The target is a NadR/Ttd14 AAA domain-containing protein from unclassified Candidatus Dependentiae.

Target sequence: MKKKIVVFNGVHGAGKSTLAAALASQDERLVFYPEVGRKVREEVTYNALESGEAFDREVMKREMARDLLLMRSAHVPLVETWHMGNIGYVYARTPHLVDEFTEKLRQQLTYFEPVCIFIHIDWDVFRQRITEKIQPHQVEELIAFYQVIRNATFKLYDELGLPYHIIENQGSMAEGMVKVKECLAEHLD

Starting nanobody, numbered sequentially along its chain: EVQLVESGGGLVQAGGSLRLFCAASGFTFSEYTMAWLRQAPGKRREWVALIAYKDITVYADSVKDRFTISRDNAKNTVSLQMNSLKPEDTAIYFCARYQGPDIDLWGQGTQVTVSS

Backbone model:
Amino acid sequence: MKKKIVVFNGVHGAGKSTLAAALASQDERLVFYPEVGRKVREEVTYNALESGEAFDREVMKREMARDLLLMRSAHVPLVETWHMGNIGYVYARTPHLVDEFTEKLRQQLTYFEPVCIFIHIDWDVFRQRITEKIQPHQVEELIAFYQVIRNATFKLYDELGLPYHIIENQGSMAEGMVKVKECLAEHLD
Amino acid sequence: EVQLVESGGGLVQAGGSLRLFCAASGFTFSEYTMAWLRQAPGKRREWVALIAYKDITVYADSVKDRFTISRDNAKNTVSLQMNSLKPEDTAIYFCARYQGPDIDLWGQGTQVTVSS
């Protein structure tokens, strides 16, 4: 039997980490597993030019290692990004790794049954959440980059035959939580 | 030695079409997200279209359904087919390469002028 996991994806600023942490704190069946890439950035020093391939390979290595722990857990893991989200970034950052990493994901899908959730915000909401420290033209270039990542993630879901659910998180945390709980009730119960 | 060179710009009447080309040298461009951006007189540079691995494309709302980005990996080129051109499309068009979330390589630009 495949191990059920819940996978949250969404662009930076969509609120997926906050929603996932809050959801896991309210549902004892779930344990939250944060994005591996964030931990790699905290623990390993990479300069911007060197972080592309080396960074993505380290993320893949750690994600594969963590999967061994997820398989043996007694709970349902709530995983941020996971392989699909990581590969979305790889499409935009280091596309020569996409096929290799997708094959590793295909292997993992023989062991895991993901419930795929995409936390969505409109680009106007994204702009509101990040404009304080970023020049306007940098925001637009970043939006274009994140659209590649999002489109790649959806392409992966389609190519792999993985159904996914889009959850709007345009407003309050409470509103987002209601929508996510309704979606998960259909798949966890 | 690592370069992007744009071509195909010129003067065209409103409603007309142009095709821009960007030739990449010194790197394997199929491993990168490539973009077209434009800058009109007195305005900020804005992105127009992106093409990423496996031809994932993204278009700015202002050009959606009128412009088509494509690439030829064998020739190491990216093109922008621009149809139904409007005077508002008048700008210098730049080819660019993304490295992560940032653009790290620009072409010199090619002028497109759309007359009414």

All structures and binding outcomes described here are computed rather than measured.

The first variant carries Q99→Y in the binder's CDR3, where the glutamine makes no steady contact with the target. Predicted binding is essentially unchanged, so the starting design remains the current lead. The tyrosine only grazes target S51, probably too lightly to matter.

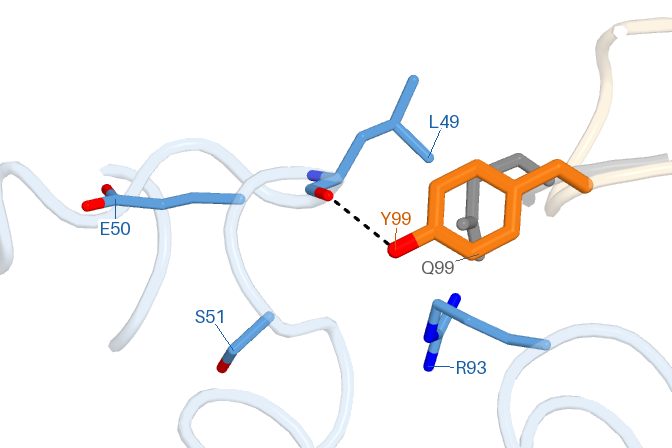
Q99→Y near target L49, E50, S51 and R93, with the old side chain gray, the new one orange and the target's residues blue. Each close-up shows one of several predicted models, with close polar atoms joined by dashes; a bond that most other predictions lack is treated as absent in the text.

The next variant combines A52→F and Y53→W in CDR2 with P101→L in CDR3. A52 rests against target V148 and P101 against F145, while Y53 lies on Y91, P95 and V98 and hydrogen-bonds to target D99. The variant comes out far behind in the prediction, with no reliable pose. The larger rings may crowd the CDR2 interface, but no single mutation can be blamed.

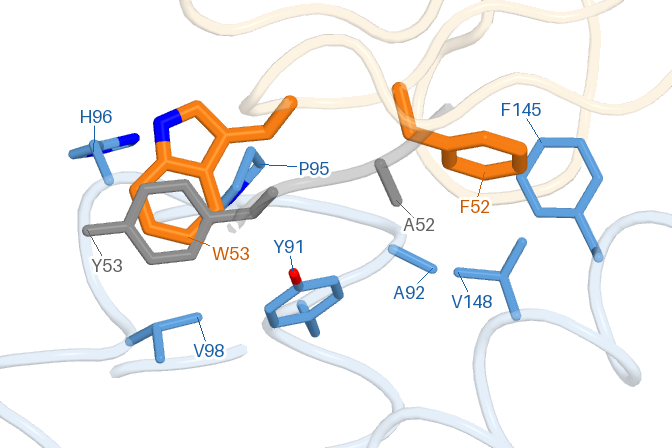
Y53→W and A52→F among target Y91, P95, V98 and V148.

L50→I and I56→Q both alter CDR2, where L50 contacts target A144 and V148, and I56 sits among Y91, N151, A152 and K155. Predicted binding is much weaker, and the model cannot place the binder with confidence. Either the earlier branching of isoleucine or the polarity of glutamine could disturb the hydrophobic packing.

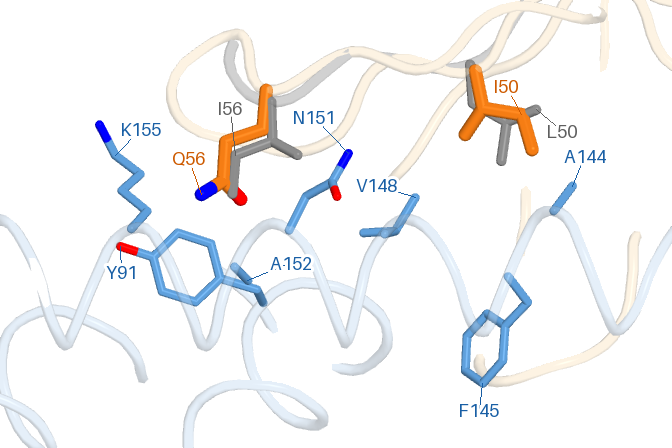
I56→Q and L50→I, overlaid on the current lead's pose, with target Y91, A144, V148 and K155.

Another variant makes L50→A, Y53→L and I56→M, replacing CDR2 side chains that together span the target surface from A144 and V148 to Y91 and D99. It falls well behind in the prediction and has no dependable binding geometry. All the replacements are nonpolar, which suggests that hydrophobicity alone is not enough and that shape, or the Y53 hydrogen bond, also counts.

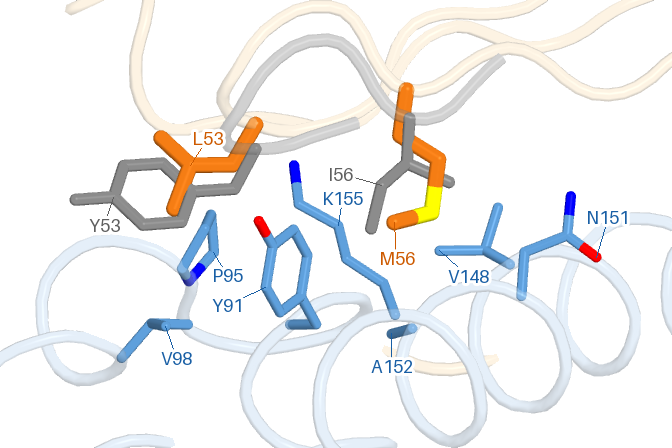
I56→M and Y53→L beside target Y91, P95, V98 and K155.

K54→Y in CDR2 is paired with Y98→F in CDR3. The lysine lies against target Y91 and K155 and forms a salt bridge with target D99; the tyrosine contacts F145 and hydrogen-bonds to the backbone of E141. Predicted binding is far weaker, and the pose is uncertain. The mutations remove a positive charge and a hydroxyl, and either loss could be responsible.

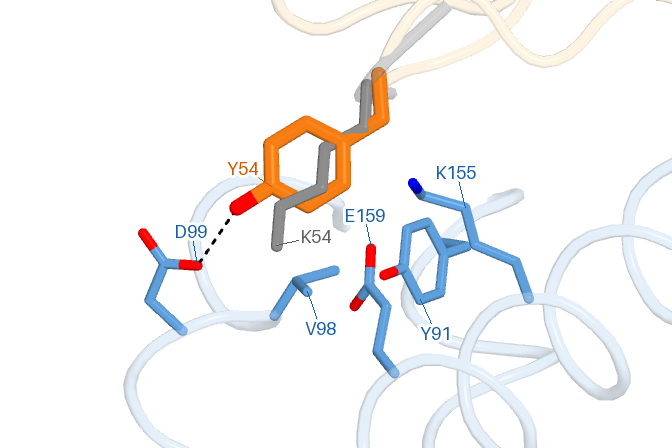
K54→Y near target Y91, D99, K155 and E159.

K54→T, again with Y98→F, puts a small polar residue in place of the lysine that pairs with target D99, and removes the hydroxyl that reaches E141. This variant also lands far behind in the prediction, without a settled pose. Neither replacement at 54 can form a salt bridge, but the shared Y98→F could equally explain both results.

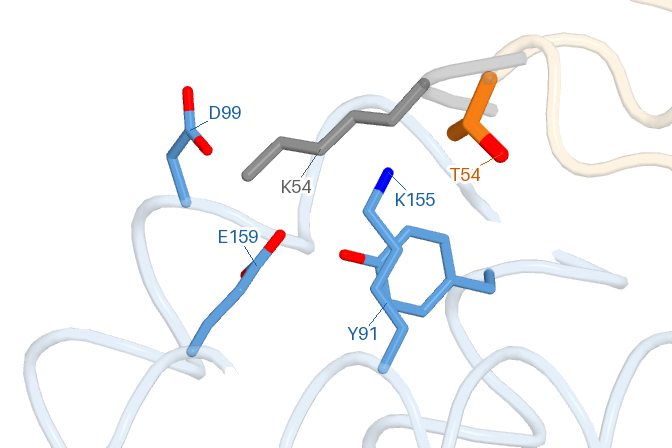
K54→T with target Y91, D99, K155 and E159.

I56→N alone changes the CDR2 isoleucine nestled among target Y91, N151, A152 and K155. Predicted binding weakens sharply, and no credible pose emerges. The aromatic ring, the alanine and the lysine's hydrocarbon stem probably form a site that suits a branched nonpolar residue better than an amide. That reading also fits the variants with glutamine or methionine here.

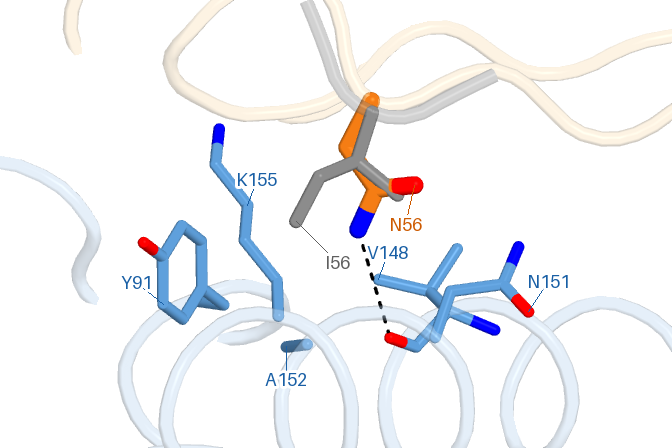
I56→N among target Y91, V148, N151, A152 and K155.

E31→H in CDR1 is combined with L50→M in CDR2. The glutamate only brushes target P95 and H96, while the leucine rests on A144 and V148. The variant comes out ahead in the prediction and becomes the current lead, carrying both mutations forward. H31 now sits against target H96, and M50 contacts A144. Ring-to-ring packing and methionine's flexibility are both plausible benefits, though their contributions cannot be separated.

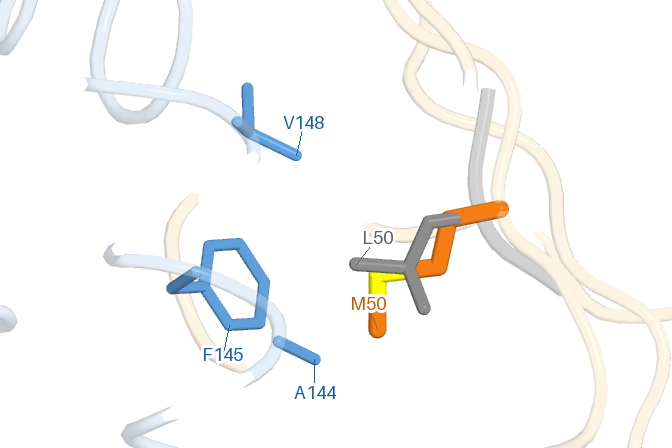
L50→M facing target A144, F145 and V148.

G100→D adds a charged side chain in CDR3, where the glycine lightly touches target A92, R93 and F145. Predicted binding is much weaker than for the current lead. The aspartate lies against R93 without forming a salt bridge, and binder K54 loses one it had with target E159. The loop may need glycine's small size or backbone freedom more than a charge opposite the arginine.

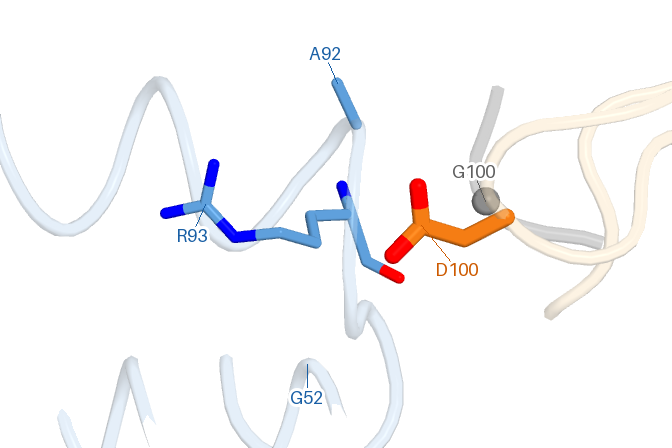
G100→D near target G52, A92 and R93.

T33→N changes a CDR1 threonine that has no consistent contact with the target. Predicted binding is stronger, and this variant takes over as the current lead. N33 hydrogen-bonds to the backbone of target Y91 and A92 and leans on P95, so the amide probably reaches groups that threonine could not.

Other contacts adjust as well: binder G100 gains a backbone hydrogen bond with target R93, V58 reaches A144, and M50 moves from A144 to V148. The binder's K54 salt bridge to target D99 and its T57 backbone hydrogen bond to N151 are lost.

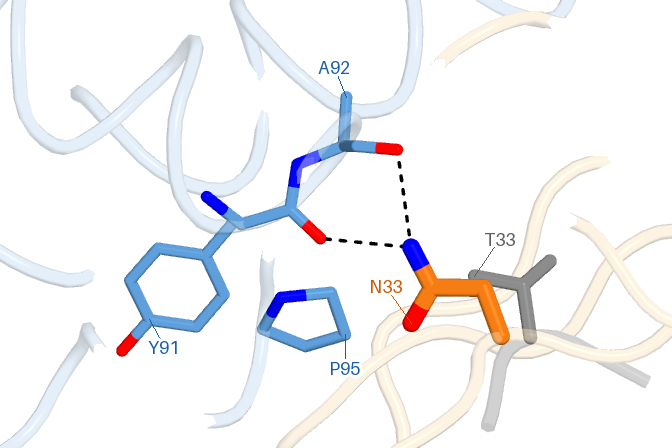
T33→N beside target Y91, A92 and P95.

V58→A in CDR2 comes with Q99→D and P101→L in CDR3. V58 contacts target A144, Q147 and V148, P101 contacts F145, and Q99 has no steady partner. The variant moves ahead in the prediction, and all three mutations pass into the current lead. A58 touches only Q147, L101 spans R93 and F145, and the binder's new D99 makes no lasting contact.

Binder M50 gains target F145 and the K54 and T57 interactions return, while the N33 contact with P95 and the G100 bond to R93 disappear. A smaller residue at 58 may let CDR2 settle while leucine extends the CDR3 packing, but neither effect is isolated.

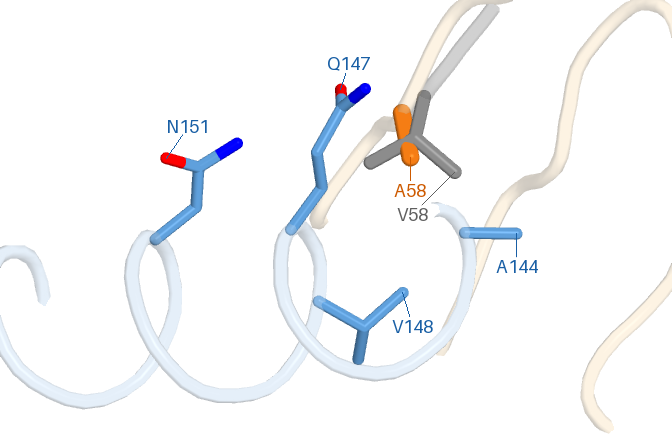
V58→A opposite target A144, Q147, V148 and N151.

The next variant makes N33→F, I56→M and Y59→F. N33 bonds to the backbone of target Y91 and A92, I56 now contacts V148 as well as its earlier neighbors, and the backbone of Y59 in CDR2 bonds to Q147. Predicted binding is far weaker, with no trustworthy pose. Losing the amide or the branched shape at 56 seems a likelier cause than Y59→F, which leaves the backbone available.

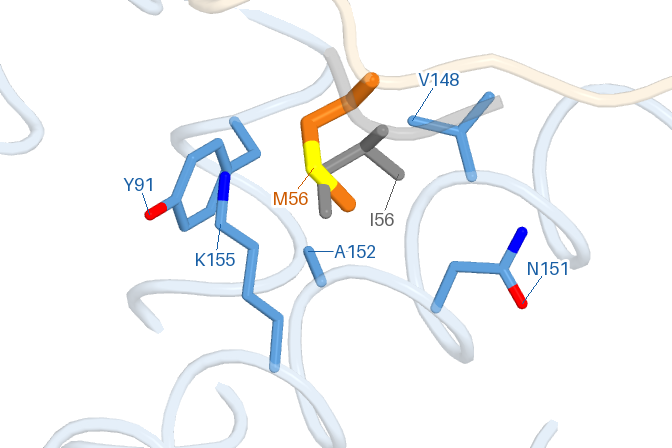
I56→M among target Y91, V148, N151, A152 and K155.

H31→E restores the original glutamate in place of the histidine on target H96, while A58→T enlarges the residue touching Q147. The pair comes out well behind in the prediction. E31 merely skims P95 and H96, and T58 reaches V148 as binder I56 loses it. Poorer CDR1 packing and crowding in CDR2 could each contribute.

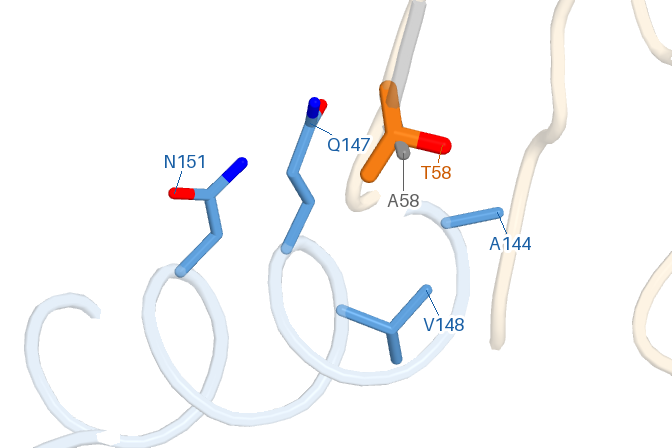
A58→T near target A144, Q147, V148 and N151.

H31→L, Y53→F and Y98→K replace the histidine on target H96, the tyrosine that contacts Y91 and V98 and bonds to target D99, and the tyrosine on F145. Predicted binding drops steeply. L31 hardly reaches P95, F53 lies on Y91, P95 and V98 but cannot make the hydrogen bond, and K98 finds no steady partner. Binder M50 also loses F145, although N33 regains P95. The cost may be spread over several of these losses.

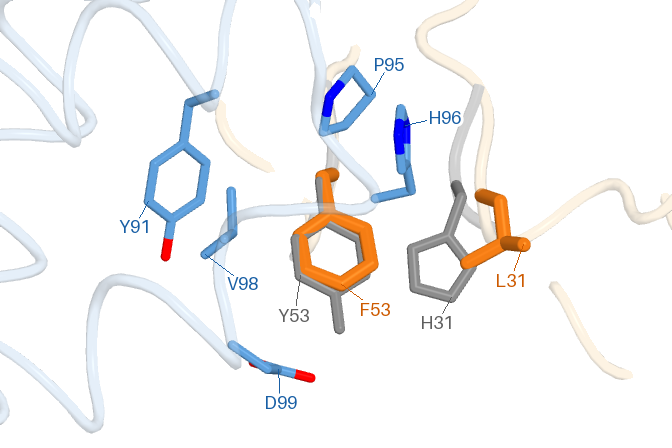
Y53→F and H31→L with target Y91, P95, H96, V98 and D99.

A58→L alone lengthens the side chain resting on target Q147. The prediction puts this variant far behind the current lead. Leucine contacts A144, Q147 and V148, but the pose shifts: framework R44 leaves target H137, K54 loses its salt bridge to target D99, and I56 leaves V148. Bulk here probably displaces the binder, consistent with the outcomes of the alanine and threonine variants. More local contact can thus come at the expense of the wider interface.

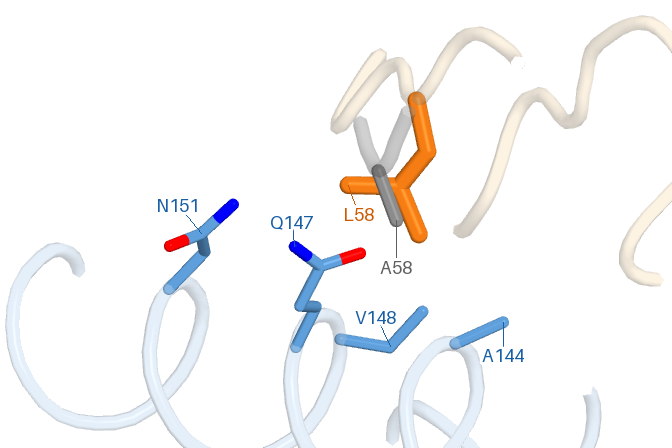
A58→L against target A144, Q147, V148 and N151.

N33→D and L101→F change the amide bonded to the backbone of target Y91 and A92 and the leucine lying on R93 and F145. Predicted binding is much weaker, and the binder's placement is unreliable. Aspartate cannot donate hydrogen bonds to backbone carbonyls as asparagine can, and phenylalanine may be too bulky at 101; either could account for the result.

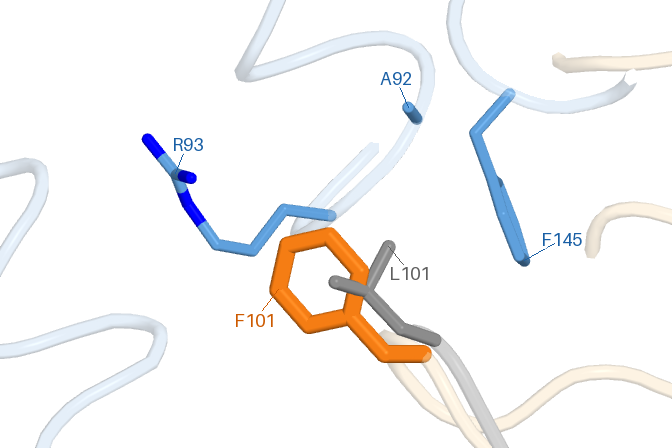
L101→F, overlaid on the current lead's pose, with target A92, R93 and F145.

The best design overall carries E31→H, T33→N, L50→M, V58→A, Q99→D and P101→L. It has a confidently modeled interface and comes out far ahead of the starting nanobody in the prediction.

Its sequence is: EVQLVESGGGLVQAGGSLRLFCAASGFTFSHYNMAWLRQAPGKRREWVAMIAYKDITAYADSVKDRFTISRDNAKNTVSLQMNSLKPEDTAIYFCARYDGLDIDLWGQGTQVTVSS

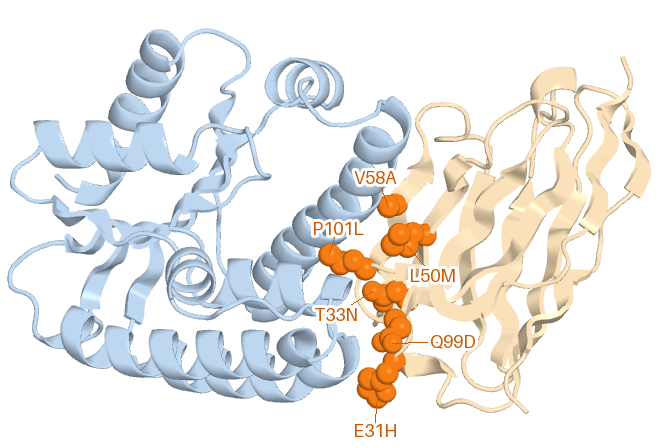
The whole final complex, with the target pale blue, the binder pale orange and the side chains that differ from the start as orange spheres.

Against this target, the predictions favor a binder whose CDR2 fits closely across the helical surface around target Y91 and V148. The clearest preferences, from single mutations, are a branched hydrophobic isoleucine at 56, an asparagine at 33 that bonds to the backbone of target Y91 and A92, a small residue at 58 and glycine at 100.

Less certainly, because these positions change only in combination, the predictions favor histidine at 31 against target H96, methionine at 50 and alanine at 52 over V148, and tyrosine at 53 and lysine at 54 as partners for target D99. Tyrosine at 98 and leucine at 101 cover target F145. Backbone hydrogen bonds from binder T57 and Y59 to N151 and Q147 complete the modeled interface, together with framework contacts from R44 to H137, W47 to A144 and D61 to R127.

The predictions disfavor a polar amide at 56, bulk at 58 and aspartate at 100, and they argue for caution in removing the side chains that bond to target D99 or to the backbone of Y91 and A92.